The most distinctive residue of this site was a histidine on one of the target's loops, with a ring able both to pack and to hydrogen bond. The target was an unannotated protein from Nocardioides, possibly a single domain of it, and the binder was a 76-residue minibinder.

Target sequence: MNLSRRTVLGAGATGAAALAVGPAVEAAAAAAARDLYTRRRFTRLRGRKFQLTDGTRSWSVKLTRVTDLTHAARGEQRSFALTFRRATPGPPQGTYTLRRRGFSPTVFFVVPSDRRRRTYEVVVN

Starting binder: MTLEEAVEEAVEEIEKRIKLPYNFSLGVLYKDKYFIFYTREEKDGKYLHFRGTDKKFNIDDGIDREAIRKYIEENA

Here is the predicted structure of the unmutated complex.
């Protein structure tokens, strides 16, 4: 199968569930991991640049919006969307680590929201 | 890519993950547009949400293929 021709390249866990597969690090690590997926962490960083990485390649992205999910409470800390932008096309949808100096690396499933892959959305819930 | 193919791929990806104990999202590319779906556990059940709209559907009893088809068709 040629991955460049598929309409859907898979789906990915949202929020802290992306980290929930590990067997050994349970309650304390789960609590710390959940703190990585709070809205407040990102509202203070709007406009900042980050790197998305798969471990081999990295793509620069700018966090442009932190928005509500429809039907969630306004300003909900655990349910929200992030919008990132690039000047040039970025990676296909998939799970990547978001990195920045002074920022704890955080794993997200990231979906392009335009055909040229210059805008990306992350759903956290 | 036909509408039916896009719908089938979306349904397949959702069905693979509908019973798992976590929320997920996916993007569907059709006619040069991305259609983003995500799940959410709510007080009265689990729902599939259509990002960018007010539409959602309860999925406790399975996937409504026609709802997905209609969403993509109306917004393509």
């Amino acid at each position: 199968m040629n991955l460049s021709r598929r309409t859907v390249l898979g789906a990915g866990a949202t929020g802290a569930a992306a980290l929930a597969v590990g067997p050994a690090v349970e309650a304390a690590a789960a609590a710390a991991a959940r703190d990585l997926y709070t809205r407040r962490r990102f509202t203070r960083l709007r406009g900042r640049k980050f790197q998305l990485t798969d471990g081999t390649r990295s793509w620069s992205v700018k966090l442009t919006r932190v928005t509500d999910l429809t039907h969630a409470a306004r300003g909900e800390q655990r349910s929200f969307a992030l919008t990132f932008r690039r000047a040039t096309p970025g990676p296909p949808q998939g799970t990547y680590t978001l990195r920045r100096r002074g920022f704890s690396p955080t794993v997200f499933f990231v979906v392009p929201s335009d055909r040229r892959r210059r805008t990306y959305e992350v759903v956290v819930n | 890519m036909t509408l039916e193919e896009a719908v089938e791929e979306a349904v397949e990806e959702i069905e693979k993950r509908i019973k798992l104990p976590y929320n997920f999202s996916l993007g569907v590319l059709y006619k040069d547009k991305y259609f983003i779906f995500y799940t959410r556990e709510e007080k009265d059940g689990k729902y599939l949400h259509f990002r960018g709209t007010d539409k959602k559907f309860n999925i406790d009893d399975g996937i409504d293929r026609e709802a997905i088809r209609k969403y993509i068709e109306e917004n393509a």

Every structure and outcome here was predicted by a model, and none was tested experimentally. Each trial made replacements in the current lead, the best binder so far, and was compared with it.

## Trial 1: Positions 13 and 27

The E13R/G27F variant's affinity was estimated to be far lower than that of the starting design. Binder Glu13, in the first helix, had packed against target Gly10, while binder Gly27, in the first strand, had made a backbone hydrogen bond to target Gln93. The variant could not be placed reliably. A phenyl ring may not have fitted where glycine sat, although either replacement could have been responsible.

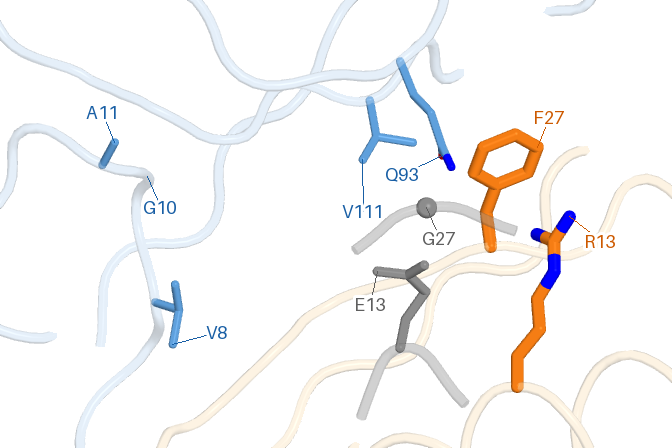
E13R and G27F near target Gly10 and Gln93, with old side chains in gray, new ones in orange and target residues in blue. These views use one predicted model apiece and draw its polar contacts as dashes; the text goes by what most predictions agree on, which may be fewer bonds.

## Trial 2: Positions 13 and 28

With E13G/V28A, predicted binding suffered greatly. Binder Gly13 lost the contact with target Gly10, and Ala28 lost valine's faint touch on target Val8. The binder shifted, giving up packing on target Ala11 and Ala17. Glycine tends to loosen helices, which may have contributed.

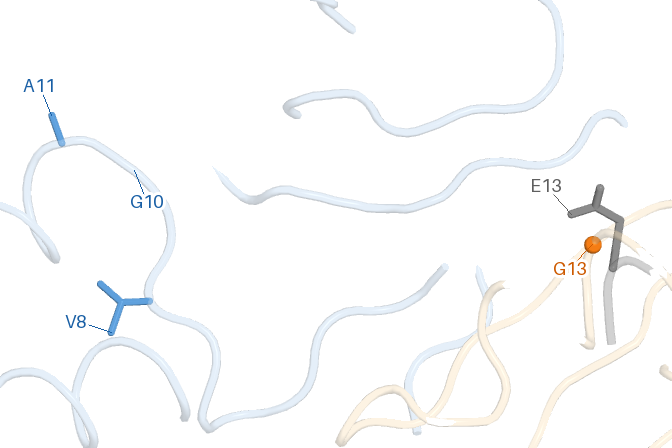
E13G beside target Val8, Gly10 and Ala11.

## Trial 3: Positions 15, 39 and 49

If E15K/T39S/H49Y were made, the model suggested, binding would probably be improved. Binder position 15 had no lasting target contact before or after. In the second strand, Ser39 kept the backbone hydrogen bond to target Asn125, and in the third, Tyr49 packed on target His71 as histidine had.

The binder moved, leaving target Ala13 and Ala17 while its Tyr22 reached target Arg5 and its Leu29 reached target Arg115. The larger ring at 49 may have helped, but no replacement could be credited alone. All three were carried forward in the current lead.

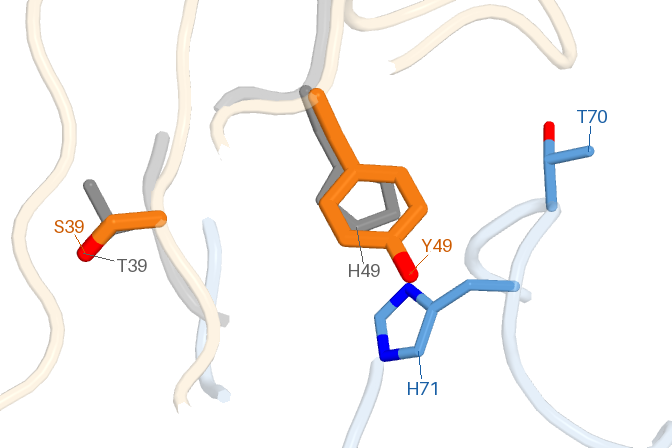
H49Y and T39S with target Thr70 and His71.

## Trial 4: Positions 22, 32 and 54

For Y22N/D32S/D54N, the computed effect on binding was strongly unfavorable. The binder's loop residue Tyr22 had packed on target Arg5 and Leu9, and the smaller asparagine held neither. In another binder loop, Ser32 still hydrogen bonded to target Arg115 but lacked aspartate's salt bridge and backbone pairing. Binder position 54 only grazed target Thr70 in either form, so the other two replacements seemed the likelier causes.

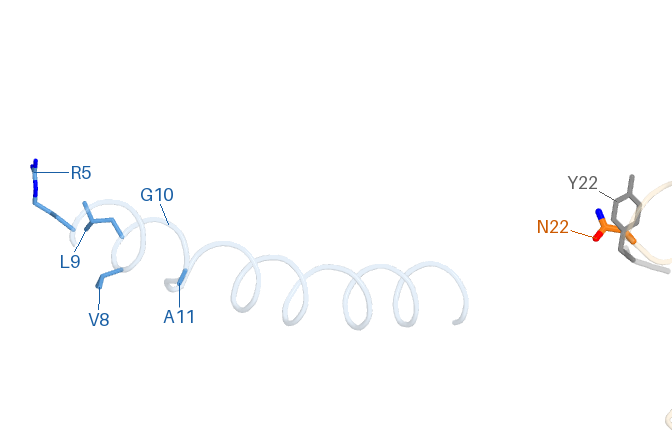
Y22N near target Arg5 and Leu9.

## Trial 5: Positions 26 and 40

L26F/R40N was expected to improve binding. Binder Phe26, like leucine, only brushed target Gln93, Phe109 and Val111. In the second strand, Asn40 kept arginine's packing and hydrogen bond with target His71 and added a hydrogen bond to target Asn125. A short amide, able to donate and accept, plausibly suited this polar spot, although its effect was not isolated.

Binder Tyr38 and Arg51 also gained hydrogen bonds to the target backbone at Thr70 and Asp68, respectively. Both replacements joined the current lead.

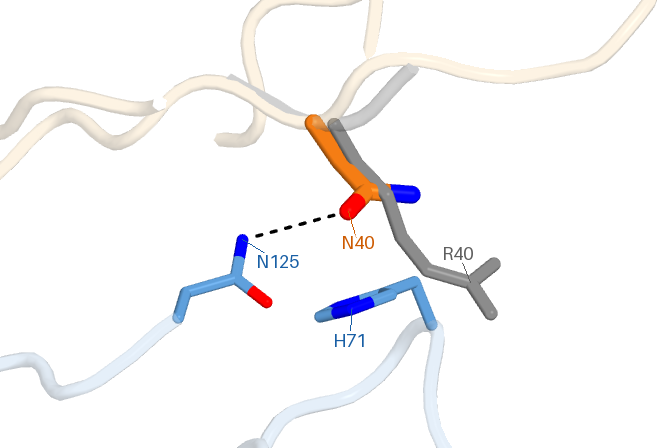
R40N with target His71 and Asn125.

## Trial 6: Positions 21, 32 and 49

The affinity of P21E/D32H/Y49L was estimated to be far below that of the current lead. Binder Glu21 lost proline's packing on target Arg5, while Leu49 still met target His71. Binder His32 lay against target Arg115 without the salt bridge or backbone pairing, and nearby Tyr34 lost its backbone bond to target Ser113. This suggested that packing on the arginine was a poor substitute for an opposite charge.

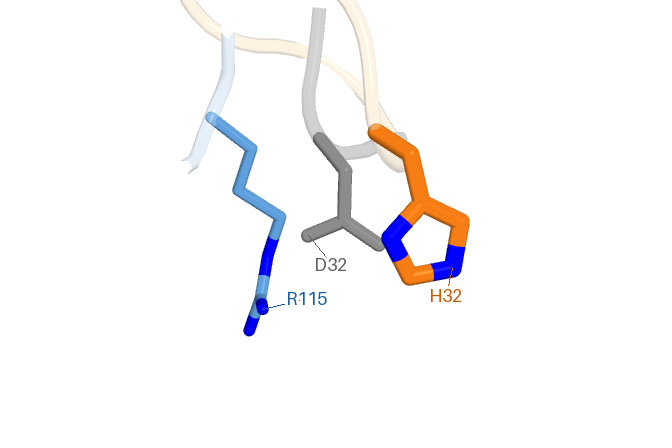
D32H beside target Arg115.

## Trial 7: Positions 24, 32 and 40

Under F24R/D32K/N40E, modelled binding suffered badly. Binder Arg24 gained packing on target Asn125, but Glu40 lost the hydrogen bond to target His71. Binder Lys32 kept the backbone pairing with target Arg115 while replacing the salt bridge with a meeting of like charges, a plausible source of the decline.

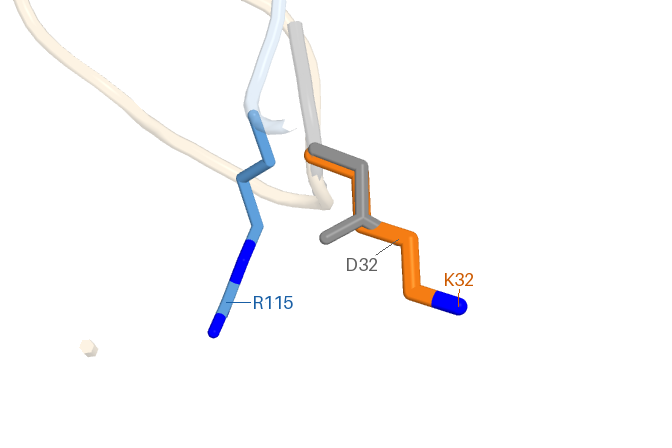
D32K beside target Arg115.

## Trial 8: Positions 22, 25 and 32

Had Y22K/S25I/D32W been made, binding would probably have been severely compromised, according to the prediction. In the binder's first strand, Ile25 extended serine's contact with target Val123 to Phe109 and Val111, a sensible hydrophobic match. However, binder Lys22 lost target Arg5 and Leu9, Trp32 merely packed on target Arg115, and the binder shifted. Any benefit from isoleucine was apparently outweighed.

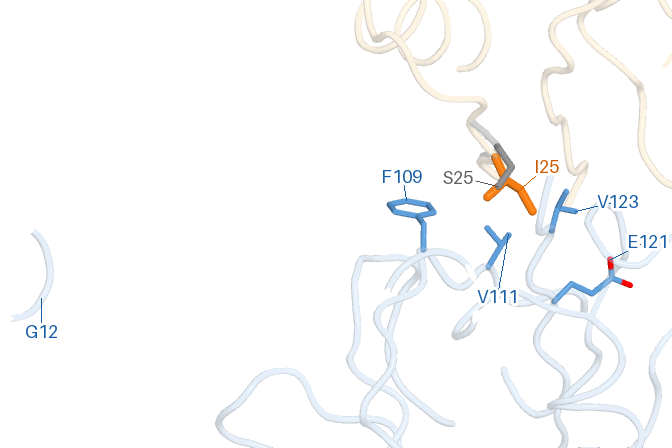
S25I near target Phe109, Val111 and Val123.

## Trial 9: Positions 25 and 34

The predicted effect of S25D/Y34R on binding was highly unfavorable. Binder Tyr34, in the second strand, had lain along the target from Val111 to Asp114. Arginine kept most of this and added a hydrogen bond to the backbone of target Pro112, but lost Asp114. Binder Asp25 still touched target Val123.

Such modest contact changes did not explain so large a decline. Putting a charge against valine, or losing the flat ring, may have been costly.

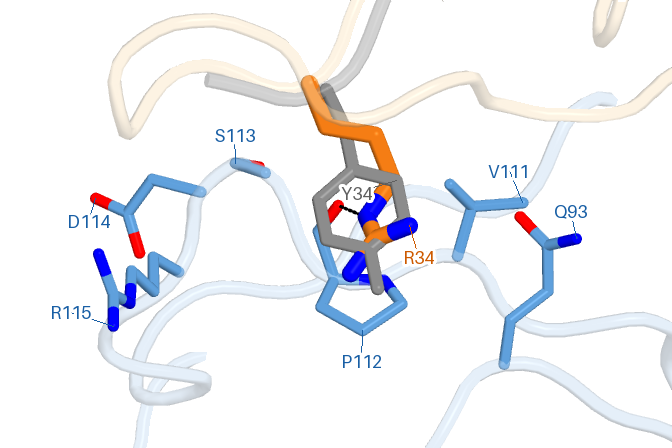
Y34R along the target stretch from Val111 to Arg115.

## Trial 10: Positions 32 and 38

D32T/Y38L was expected to weaken binding sharply. Binder Tyr38, in the second strand, had packed on target Leu69, His71 and Val123 and hydrogen bonded to His71 and the Thr70 backbone. Leucine, shorter and without a hydroxyl, retained only Val123. Binder Thr32 kept just the backbone pairing with target Arg115, so either loss could have mattered.

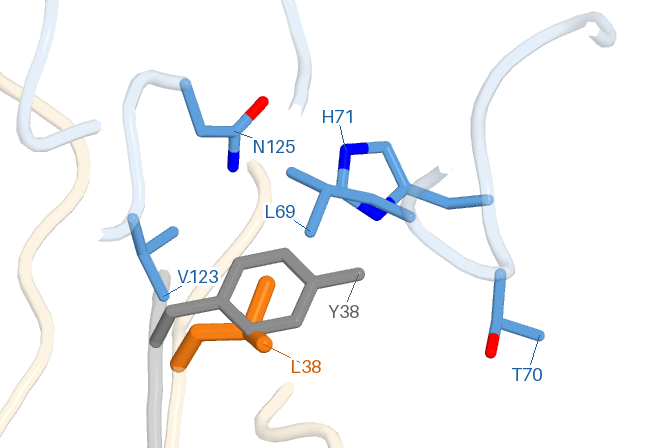
Y38L near target Leu69, Thr70, His71 and Val123.

## Trial 11: Positions 27, 34 and 51

The G27L/Y34E/R51Q variant's estimated affinity was much lower than the current lead's. The replacements enlarged binder Gly27, removed the Tyr34 ring, and neutralized Arg51, a loop residue that had formed a salt bridge with target Glu121. No dependable complex emerged to assign blame. As in trial 1, crowding at position 27 was one possibility.

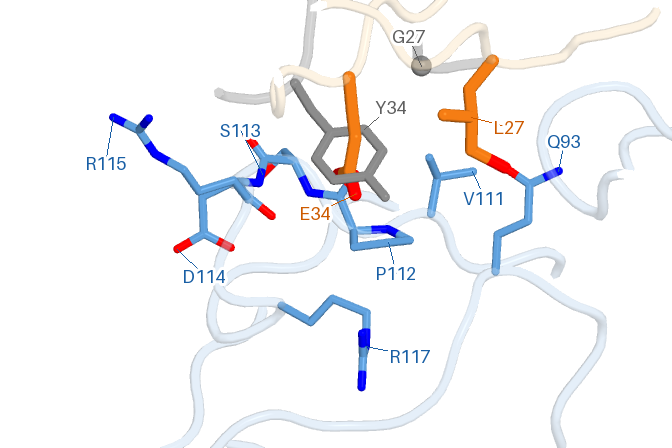
Y34E and G27L near target Gln93, Val111, Pro112 and Ser113.

## Trial 12: Positions 41, 51 and 54

With E41R/R51T/D54E, predicted binding was essentially unaffected. Binder Thr51 only grazed target Val123, giving up arginine's salt bridge to Glu121, hydrogen bonds to Thr67 and Asp68, and packing on Leu69. Binder Glu54 now packed on target Thr70, while position 41 stayed out of steady contact.

Either Arg51 mattered less than its contacts implied, or the other replacements compensated. The current lead was retained.

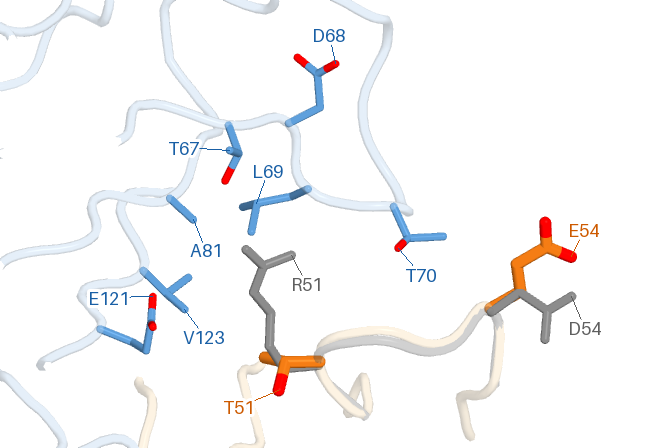
R51T and D54E near target Thr67, Asp68, Thr70 and Glu121.

## Trial 13: Positions 32 and 51

If D32S/R51N were made, binding would probably be heavily compromised, by the model's estimate. Binder Asn51 made only glancing contact with target Leu69 and Val123, Ser32 lost the salt bridge to target Arg115, and the binder moved. Because trial 12 had tolerated the loss of Arg51, position 32 was the stronger suspect, though asparagine need not behave like threonine.

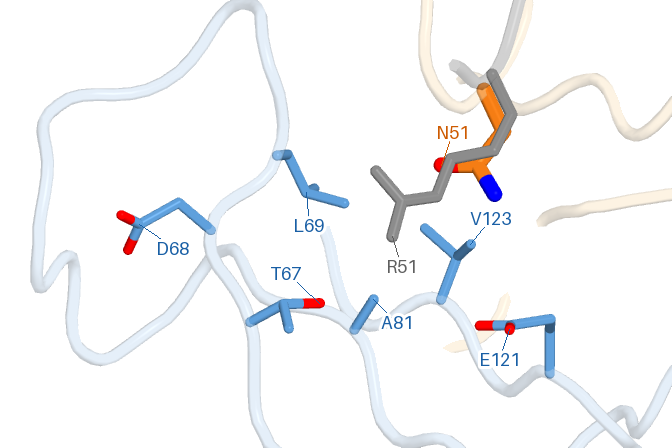
R51N near target Thr67, Leu69, Glu121 and Val123.

## Trial 14: Positions 29, 39 and 51

For L29R/S39P/R51G, the modelled effect on binding was very unfavorable. No credible placement was found, leaving only chemical inference. Arginine put a positive charge where binder Leu29 had packed on target Arg115. Proline removed a backbone NH where binder Ser39 had bonded to target Asn125, and Gly51 had no side chain to reach target Glu121.

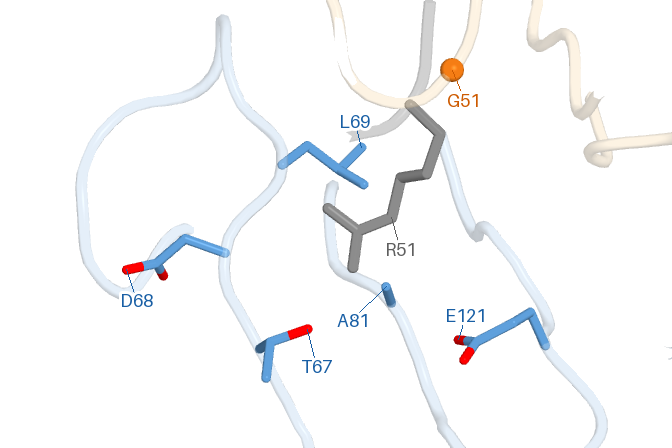
R51G near target Thr67, Asp68, Leu69 and Glu121.

## Trial 15: Positions 26 and 32

F26S/D32K was expected to weaken binding greatly. Binder Ser26 lost a faint contact with target Phe109, and Lys32 kept only packing on target Arg115 as the binder shifted. Charge repulsion again offered an explanation, although removing the phenylalanine might also have disturbed the binder's fold.

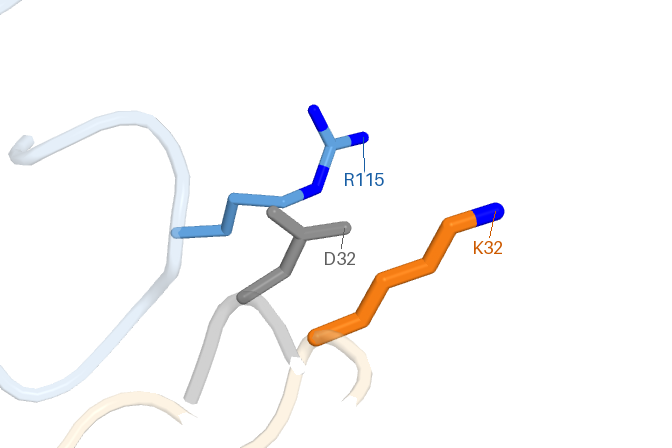
D32K next to target Arg115.

## Trial 16: Positions 33, 38 and 41

The affinity of K33P/Y38T/E41D was estimated to fall far short of the current lead's. Binder Thr38, like leucine earlier, reached only target Val123. Binder Pro33 lost lysine's light touch on target Ser113 and Asp114, and position 41 still made no lasting contact. The binder shifted and its Tyr34 lost the backbone bond to target Ser113, so strand distortion by proline may have compounded the missing ring.

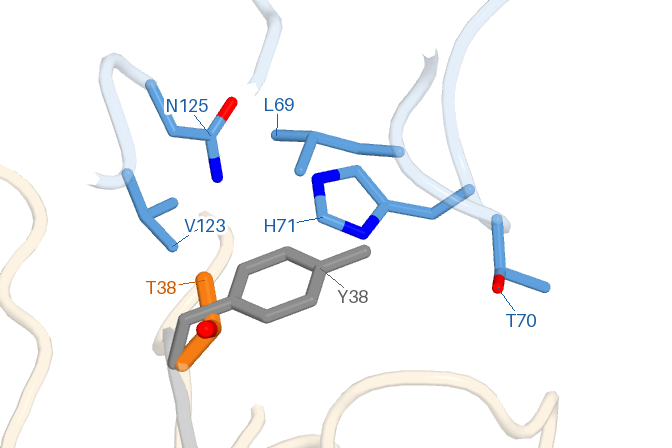
Y38T near target Leu69, Thr70, His71 and Val123.

## What the target wanted

The best design was that of trial 5, carrying E15K/L26F/T39S/R40N/H49Y. It had a confidently modelled interface and was predicted to bind far better than the starting design.

Final binder: MTLEEAVEEAVEEIKKRIKLPYNFSFGVLYKDKYFIFYSNEEKDGKYLYFRGTDKKFNIDDGIDREAIRKYIEENA

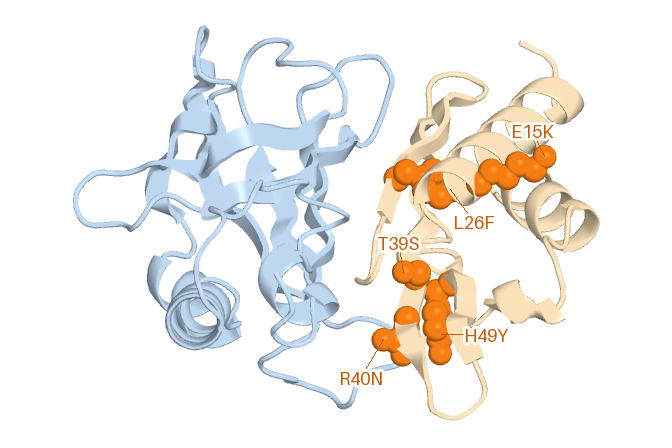
The final complex, with the target in pale blue, the binder in pale orange and side chains differing from the start as orange spheres.

Because replacements always came in groups, each preference remained an inference. Most consistently, the predictions favored aspartate at binder position 32, opposite target Arg115: every variant without it fared far worse. They also favored tyrosines at binder position 34, along target Val111 to Asp114; at 38, among target Leu69, His71 and Val123; and at 22, against target Arg5 and Leu9.

Around target His71 and Asn125, they favored a short amide at binder position 40 and an aromatic ring at 49, though each arrived with other changes. Binder Arg51 complemented target Glu121 but could be lost in at least one combination.

The predictions argued against bulk at binder Gly27, positive charge facing target Arg115, proline in the binder's second strand, and trading the tyrosines at 22, 34 and 38 for smaller or charged side chains.